Target: Tail assembly chaperone E/41/14-like protein, from Betaproteobacteria: MTTITLREPVEINGAQIGVLSLRRPKVRDLEAIDKVQGETAKTVMLIANLAEWTPEQVRELDAADFAAASKAVAEMLGNG

Starting binder, an 87-residue minibinder: SKELTEAMEEFIENEDTPAEDALELVEAAIEEAERRGDEELARILRKIKAKFESIIENGGTERELKTTLLAYALAIAYFKEVFVYNN

In silico complex, binder last:
Amino acid sequence: MTTITLREPVEINGAQIGVLSLRRPKVRDLEAIDKVQGETAKTVMLIANLAEWTPEQVRELDAADFAAASKAVAEMLGNG
Amino acid sequence: SKELTEAMEEFIENEDTPAEDALELVEAAIEEAERRGDEELARILRKIKAKFESIIENGGTERELKTTLLAYALAIAYFKEVFVYNN
Repeated sequence: MTTITLREPVEINGAQIGVLSLRRPKVRDLEAIDKVQGETAKTVMLIANLAEWTPEQVRELDAADFAAASKAVAEMLGNG
Repeated sequence: SKELTEAMEEFIENEDTPAEDALELVEAAIEEAERRGDEELARILRKIKAKFESIIENGGTERELKTTLLAYALAIAYFKEVFVYNN
């Protein structure tokens, strides 16, 4: 589990959420996005699955927060 | 630079790209991260480079290549935000 403190909290179900928590990806997470068209869409969907957010909630992230999440997942995939 | 970023984007949109072509682009990204002083990103990219090198030298599965390309795409999303859009 990797946690990211958000620069810009996101409102989820009426609450302001200031932390994005990402579990480590499993093979099924990677398989689930194989058919998604576009690498940006794949990254949104993957982060959503790992955070247990909807894709629409991930799209509400500040751009810098989304970038930080992307870097964290890239590290997870590169390390094994 | 913008030219490097554009080449990276074109590469990741083509899922059939050989590991050798990916290796050249990731090496360039490492140099830029080091030039900018982002040692954490450079470290992440070096691990991605090592995976591409292993696939080239030892052969790899389609899953391994796809996973490595995805890791690269994620690192590039960060690279673009930090080095292109917010400079």

Structures and outcomes alike are computed, not measured: each effect described here rests on how a structure prediction model rates the interface.

### Design 1: Leu74Ala

Leu74, in the binder's helix 4, becomes alanine in Leu74Ala. The design ranks worse than the starting binder, which stays the working design. Leu74 lies against the target's Thr43, Ser70, Val73 and Ala74. Ala74 keeps only the last two of these neighbours, and the binder's Glu81 also loses its contact with the target's Ala64. A likely reason is that the smaller side chain covers less of the target's nonpolar surface in this setting.

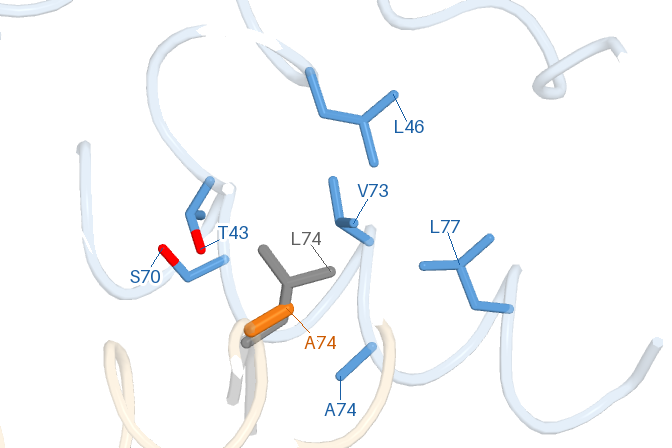
Leu74Ala with the target's Thr43, Leu46, Ser70, Val73, Ala74 and Leu77; the old side chain is gray, the new one orange and the target blue. Only one of the repeated predictions is pictured each time, with dashes for its possible hydrogen bonds; the description keeps to bonds found in a majority of the models.

### Design 2: Ala77Leu

The edit is Ala77Leu, one helical turn further along helix 4. Predicted affinity is higher, and the edit is carried forward. Ala77 makes only slight contact with the target's Ala67 and Ser70, whereas Leu77 rests against the target's Thr43. Nearby, the binder's Ala73 now meets the target's Glu39, while its Leu70 gives up the target's Leu46. The gain probably comes from the larger nonpolar side chain, which fills space that alanine leaves open.

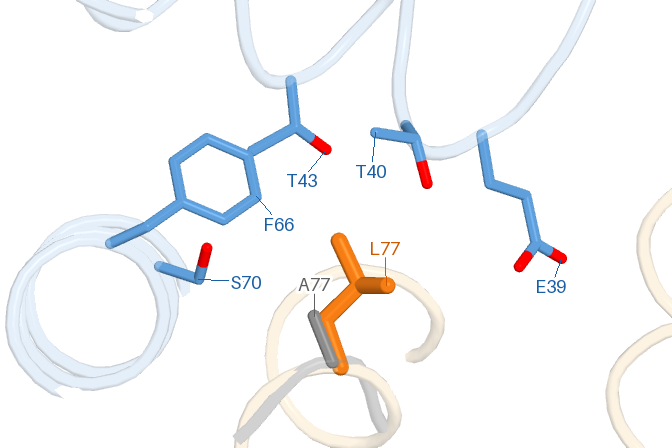
Ala77Leu with the target's Glu39, Thr40, Thr43, Phe66 and Ser70.

### Design 3: Ala73Leu and Leu74Thr

Two neighbours in helix 4 change together: Ala73Leu and Leu74Thr. Computed binding goes down by a wide margin, so the working design stands. In it, Ala73 sits against the target's Glu39, and Leu74 covers the target's Thr43, Ser70, Val73 and Ala74. With both edits the model no longer places the binder with confidence, so no new contacts can be read. Bulky, nonpolar leucine may suit the space beside charged Glu39 poorly, but the pair doesn't show which edit does the harm.

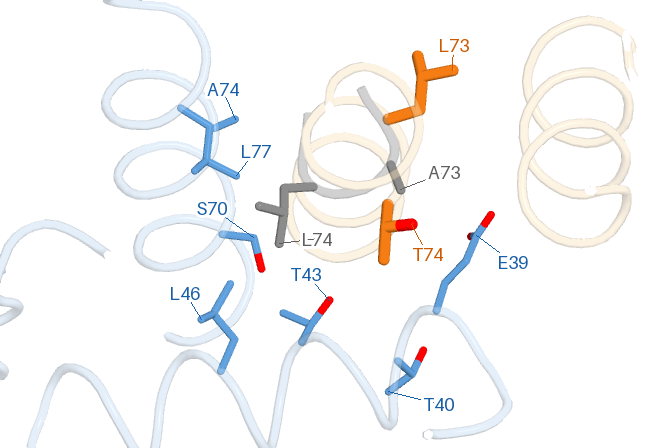
Ala73Leu and Leu74Thr with the target's Glu39, Thr40, Thr43, Leu46, Ser70, Ala74 and Leu77.

### Design 4: Ile12Tyr, Lys51Tyr, Tyr78Phe and Glu81Leu

Four edits spread over three helices: Ile12Tyr in helix 1, Lys51Tyr in helix 3, and Tyr78Phe and Glu81Leu in helix 4. Together they are predicted to impair binding severely, and none is kept. Before the change, Ile12 lightly touches the target's Glu39, and Lys51 lies along the target's Gly78 and Asn79. Tyr78 covers the target's Ala67 and Lys71, while Glu81 rests on its Ala63, Ala64 and Ala67. Afterwards the predicted placement is too uncertain to interpret. Changing size, charge and polarity at four contact points at once is a plausible cause, but the blame can't be divided.

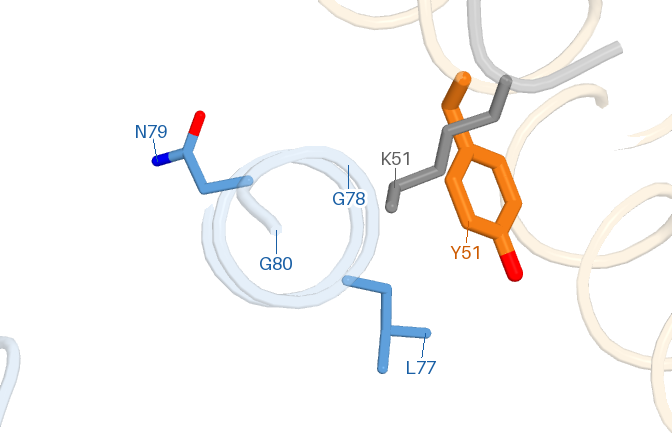
Lys51Tyr with the target's Leu77, Gly78, Asn79 and Gly80.

### Design 5: Thr67Tyr and Leu77His

Helix 4 takes two edits, Thr67Tyr and Leu77His. The design ranks far worse, and the working design keeps Thr67 and Leu77. There, Thr67 touches the target's Leu30 and Leu77, and the binder's own Leu77 rests on the target's Thr43. No reliable placement emerges for the edited binder. Histidine is more polar than leucine, which may weaken a nonpolar contact, though the much larger tyrosine at 67 could matter as much.

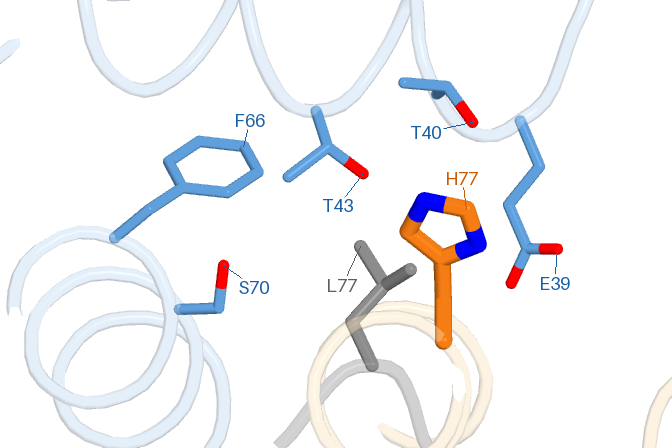
Leu77His with the target's Glu39, Thr40, Thr43, Phe66 and Ser70.

### Design 6: Ile44Phe and Arg63Lys

This design combines Ile44Phe in helix 3 with Arg63Lys in helix 4. Predicted affinity is much lower, and both edits are dropped. Ile44 nestles against the target's Lys71, Ala74 and Glu75, while Arg63 forms a salt bridge with the target's Asp34. The new pose is not confident, so the fate of these contacts is unknown. Lysine keeps the positive charge, so lost charge can't be the explanation; the bulkier aromatic ring at 44 may be part of it.

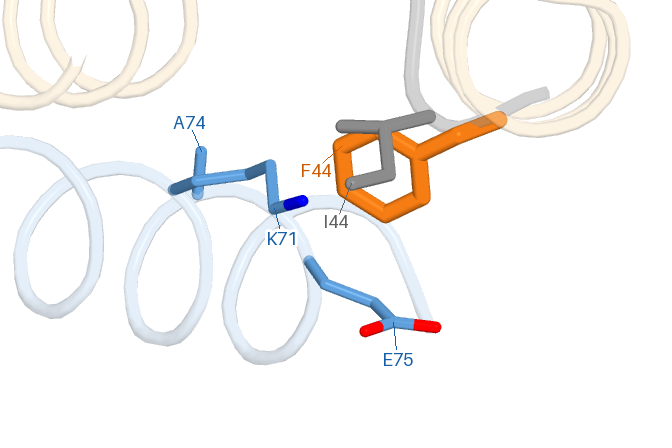
Ile44Phe with the target's Lys71, Ala74 and Glu75.

### Design 7: Ala19Leu, Glu40Asp, Lys47Asn and Leu74Ala

Four edits arrive together: Ala19Leu in helix 2, Glu40Asp and Lys47Asn in helix 3, and Leu74Ala in helix 4, now alongside Leu77. The combination ranks better and becomes the working design. Residue 19 has no steady target contact before or after. Asp40 keeps the salt bridge that Glu40 makes with the target's Lys71, but no longer crowds the like-charged Glu75. Asn47 hydrogen-bonds to the target's Asn79, which Lys47 only grazes, and Ala74 keeps the target's Ser70, Val73 and Ala74 while losing Thr43. The binder's Leu77 also gains the target's Phe66 and Ser70. Less charge repulsion at position 40 may help, but no single edit can claim the gain. Leu74Ala scores poorly by itself in the starting binder, so its effect may depend on its surroundings.

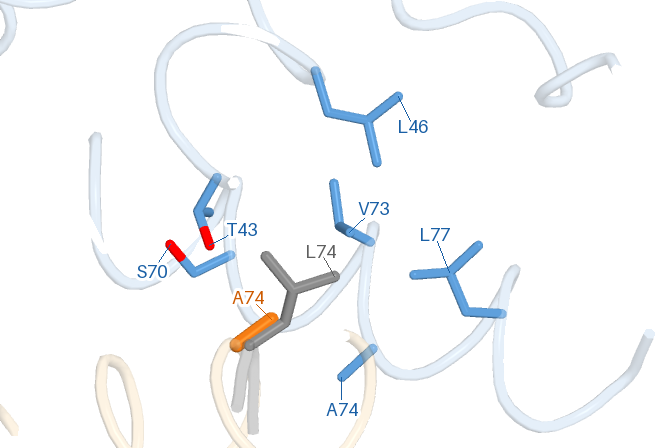
Leu74Ala with the target's Thr43, Leu46, Ser70, Val73, Ala74 and Leu77.

### Design 8: Thr67Leu

A single edit, Thr67Leu, returns to the middle of helix 4. Computed binding goes down, and Thr67 stays. Thr67 touches the target's Leu77; Leu67 shifts to the target's Leu30. The binder's Leu70 gains the target's Ile33, but its Arg63 loses both Leu30 and the salt bridge with Asp34. Losing that pairing of opposite charges probably outweighs the added nonpolar contact.

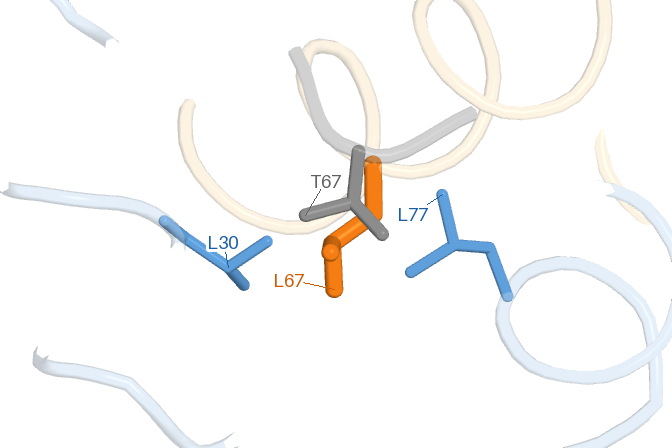
Thr67Leu with the target's Leu30 and Leu77.

### Design 9: Leu70Met

The edit here is Leu70Met, also in helix 4. Predicted affinity is essentially unchanged, and the working design keeps leucine. Leu70 meets the target's Leu77, while Met70 reaches Ile33, Lys42, Thr43, Leu46 and Leu77. The longer list of neighbours brings no predicted benefit, and the contacts don't explain why.

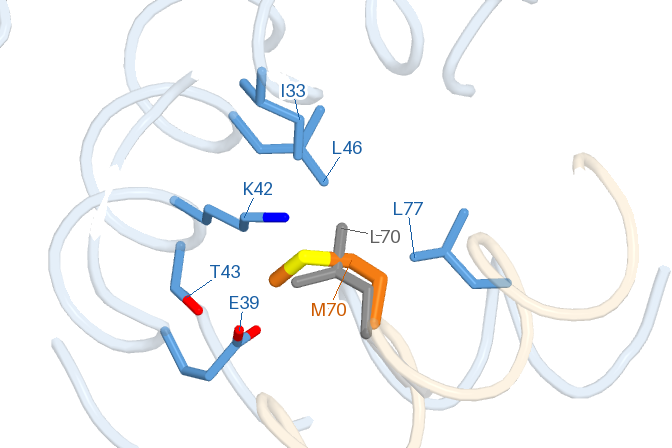
Leu70Met with the target's Ile33, Glu39, Lys42, Thr43, Leu46 and Leu77.

### Design 10: Ile48Trp, Ala73Tyr, Ala75Trp and Tyr78Trp

Four aromatic residues enter at once: Ile48Trp in helix 3, and Ala73Tyr, Ala75Trp and Tyr78Trp in helix 4. Binding is predicted to be badly impaired, and the working design is unchanged. In it, Ile48 brushes the target's Gly78, Ala73 rests on Glu39, Ala75 brushes Ala74, and Tyr78 covers Ala67 and Lys71. The edited binder has no dependable pose. So much added bulk may simply not fit, although the group can't show which residue is least welcome.

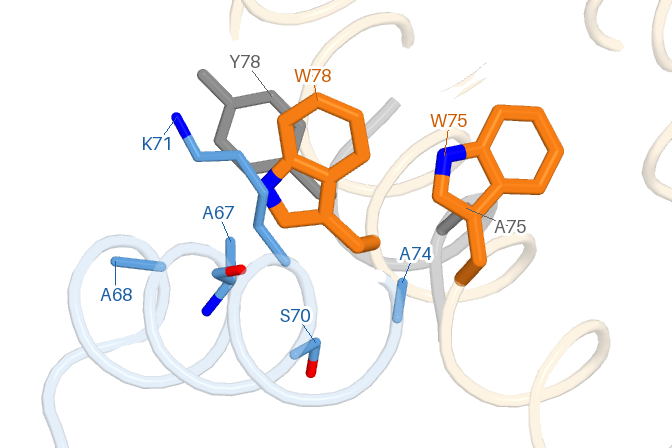
Ala75Trp and Tyr78Trp with the target's Ala67, Ala68, Ser70, Lys71 and Ala74.

### Design 11: Lys51Leu and Tyr78Phe

Lys51Leu in helix 3 is paired with Tyr78Phe in helix 4. The design ranks far worse, leaving Lys51 and Tyr78 in place. Lys51 lies against the target's Gly78, and Tyr78 against its Ala67 and Lys71. Again the model finds no trustworthy placement. The edits remove a positive charge and a hydroxyl group, either of which may matter, but the known contacts don't account for so large a drop.

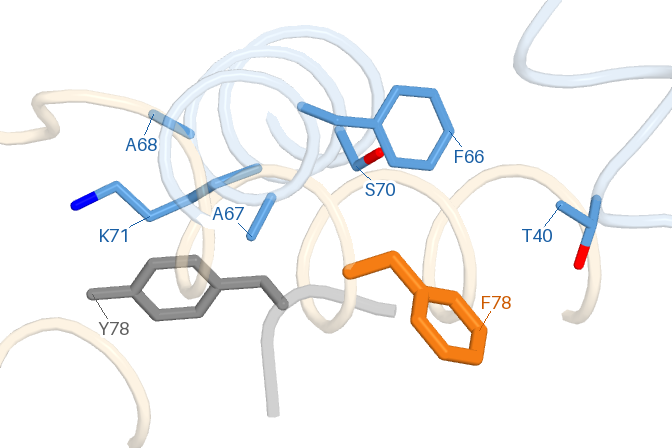
Tyr78Phe with the target's Thr40, Phe66, Ala67, Ala68, Ser70 and Lys71.

### Design 12: Ile12Leu and Leu69Arg

Ile12Leu in helix 1 is joined by Leu69Arg in helix 4. Together they are predicted to improve binding, and both are carried forward. Ile12 rests on the target's Glu39, whereas Leu12 forms a backbone-to-backbone hydrogen bond with it. Leu69 has no steady target contact; Arg69 lightly touches Glu39. The binder's Glu15 also gains a hydrogen bond to the backbone of the target's Gly38 and a salt bridge with its Lys42. Arginine's positive charge near Glu39 may be favorable, but the two edits aren't separated.

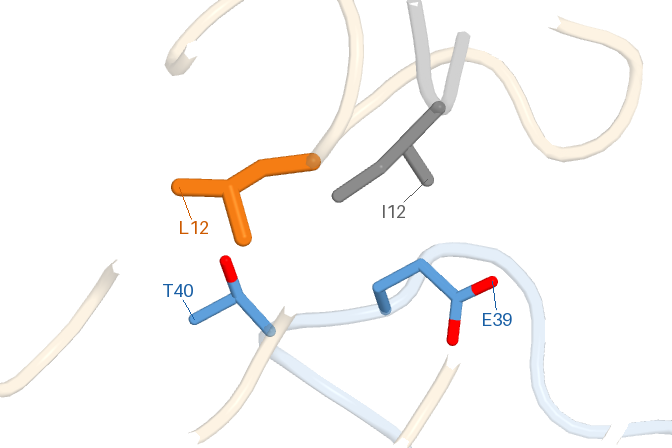
Ile12Leu with the target's Glu39 and Thr40.

### Design 13: Asn47Thr, Lys51Gln, Lys66Ala and Ala71Val

Helix 3 takes Asn47Thr and Lys51Gln, and helix 4 takes Lys66Ala and Ala71Val. Computed binding falls sharply, and all four are set aside. Thr47 trades light contact with the target's Gly78 and Asn79 for contact with Gly80. Gln51 only brushes Gly78, where Lys51 lies against both Gly78 and Gly80. Ala66 loses its slight touch on Asp34, while Val71 adds the target's Ala74 to its contact with Leu77. Elsewhere, the binder's Ile44 loses Ala74 and its Thr67 loses Leu77. Giving up positive charge near Asp34 may contribute, but the share of each edit is unknown.

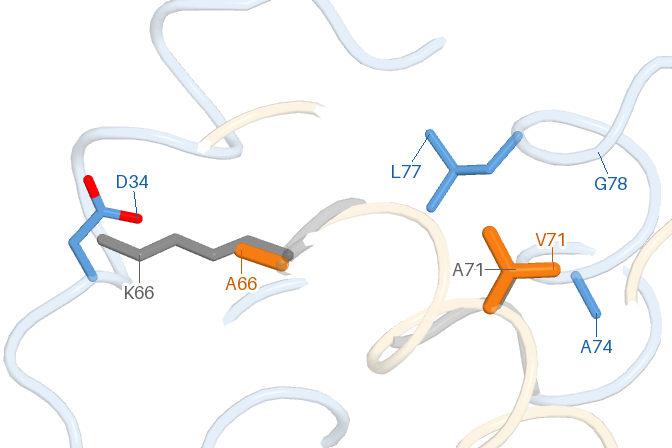
Lys66Ala and Ala71Val with the target's Asp34, Ala74, Leu77 and Gly78.

### Design 14: Ala71Pro and Ala74Ser

Two edits fall within helix 4: Ala71Pro and Ala74Ser. Predicted affinity is far lower, and the working design keeps both alanines. Ala71 rests on the target's Leu77, and the binder's Ala74 on the target's Ser70, Val73 and Ala74. The edited binder can't be placed with confidence. Proline commonly disrupts helices, so it is a likely culprit, but the serine isn't tested separately.

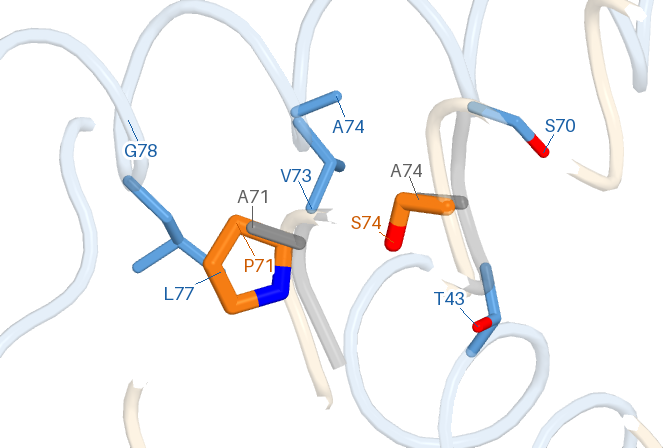
Ala71Pro and Ala74Ser with the target's Thr43, Ser70, Val73, Ala74, Leu77 and Gly78.

### Design 15: Lys66Asp and Ala75Tyr

Lys66Asp and Ala75Tyr both sit in helix 4. The pair ranks far worse, and neither is kept. Asp66 loses the light touch that Lys66 has on the target's Asp34, while Tyr75 settles against Lys71 and Ala74. Phe11, Leu12 and Asn14 of the binder gain contacts with the target's Glu39 or Thr40. Against that, the binder's Asp40 and Arg43 lose their salt bridges with Lys71 and Glu75, and Ile44 loses Lys71. The loss of these charge pairs probably weighs heavily.

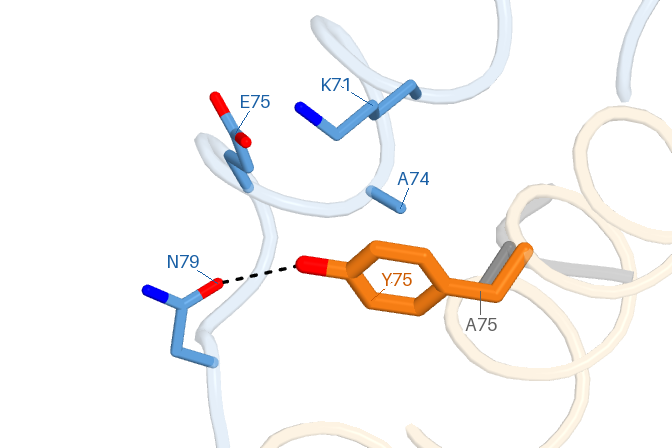
Ala75Tyr with the target's Lys71, Ala74, Glu75 and Asn79.

### Design 16: Tyr72Leu and Ala74Gly

Helix 4 changes at two places, Tyr72Leu and Ala74Gly. The design ranks better and becomes the working design. Residue 72 has no steady target contact in either form. Gly74 lightly touches the target's Thr43, Ser70, Lys71 and Ala74, in place of alanine's firmer contact with Ser70, Val73 and Ala74. The binder's Phe11 now rests on Glu39, Leu12 adds a backbone hydrogen bond with Thr40, and Asn14 forms one with Glu39. Those same gains accompany the sharp drop in the previous design, so they can't explain the improvement alone. Glycine's small size may ease the fit at 74, but Tyr72Leu could also contribute.

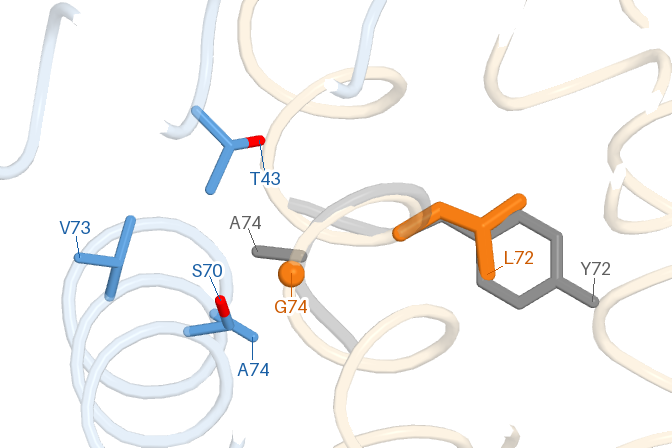
Tyr72Leu and Ala74Gly with the target's Thr43, Ser70, Val73 and Ala74.

### Design 17: Leu41Ile and Asn47Lys

Both edits are in helix 3: Leu41Ile and Asn47Lys. Computed binding holds level, so the working design remains as it is. Ile41 gains a faint touch on the target's Lys71. Lys47 keeps a hydrogen bond to Asn79, just as Asn47 does, which may be why the exchange costs little.

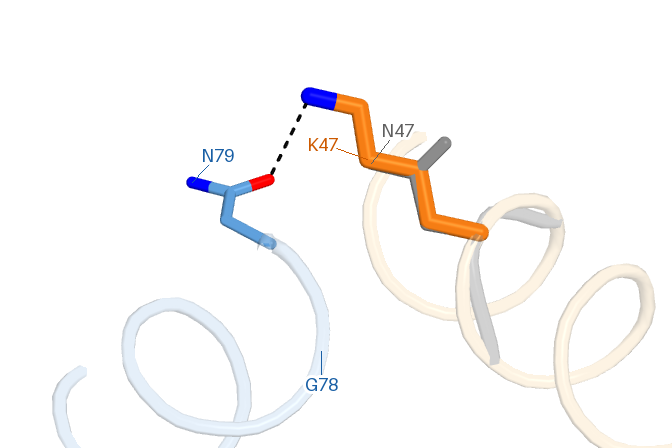
Asn47Lys with the target's Gly78 and Asn79.

### The overall best

The best design is the one that adds Tyr72Leu and Ala74Gly. It also carries Ala77Leu, Ala19Leu, Glu40Asp, Lys47Asn, Ile12Leu and Leu69Arg, and it ranks far better than the starting binder: SKELTEAMEEFLENEDTPLEDALELVEAAIEEAERRGDEDLARILRNIKAKFESIIENGGTERELKTTRLALAGAILYFKEVFVYNN

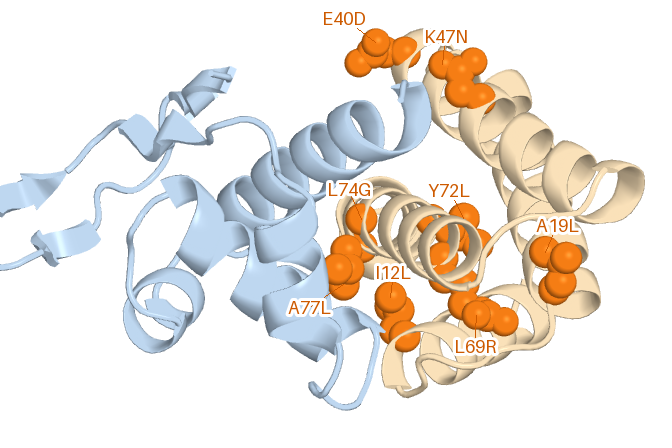
The whole final complex, with the target pale blue, the binder pale orange, and the side chains that differ from the start shown as orange spheres.

### What this target wants from a binder

The predictions favor a helix 4 that is nonpolar where it meets the target, with size matched to each position. Leucine at 77 is the clearest gain, since it is tested alone. Position 74 depends on context: alanine hurts when it replaces leucine in the starting binder, yet alanine and then glycine appear in improved combinations once Leu77 is present. Threonine and serine there occur only in designs that fall sharply, each with a second edit. At 70, leucine and methionine do equally well. At 67, threonine is preferred to leucine.

Charge matters around this core. The favored interface pairs Arg63 with the target's Asp34, Asp40 with Lys71, and Arg43 with Glu75. Near the target's Glu39, the best design offers backbone hydrogen bonds from Leu12 and Asn14. At 47, asparagine and lysine both can hydrogen-bond to the target's Asn79, with little to choose between them in the final setting.

Some positions are best left alone on present evidence. Every design that alters Lys51, Lys66, Ala71, Ala73, Ala75 or Tyr78 is predicted to bind far worse, although always with other edits alongside, so the individual costs remain unknown. The cautious reading is to avoid crowding 73 and 75 with large side chains, placing proline within helix 4, or removing positive charge at 51 and 66.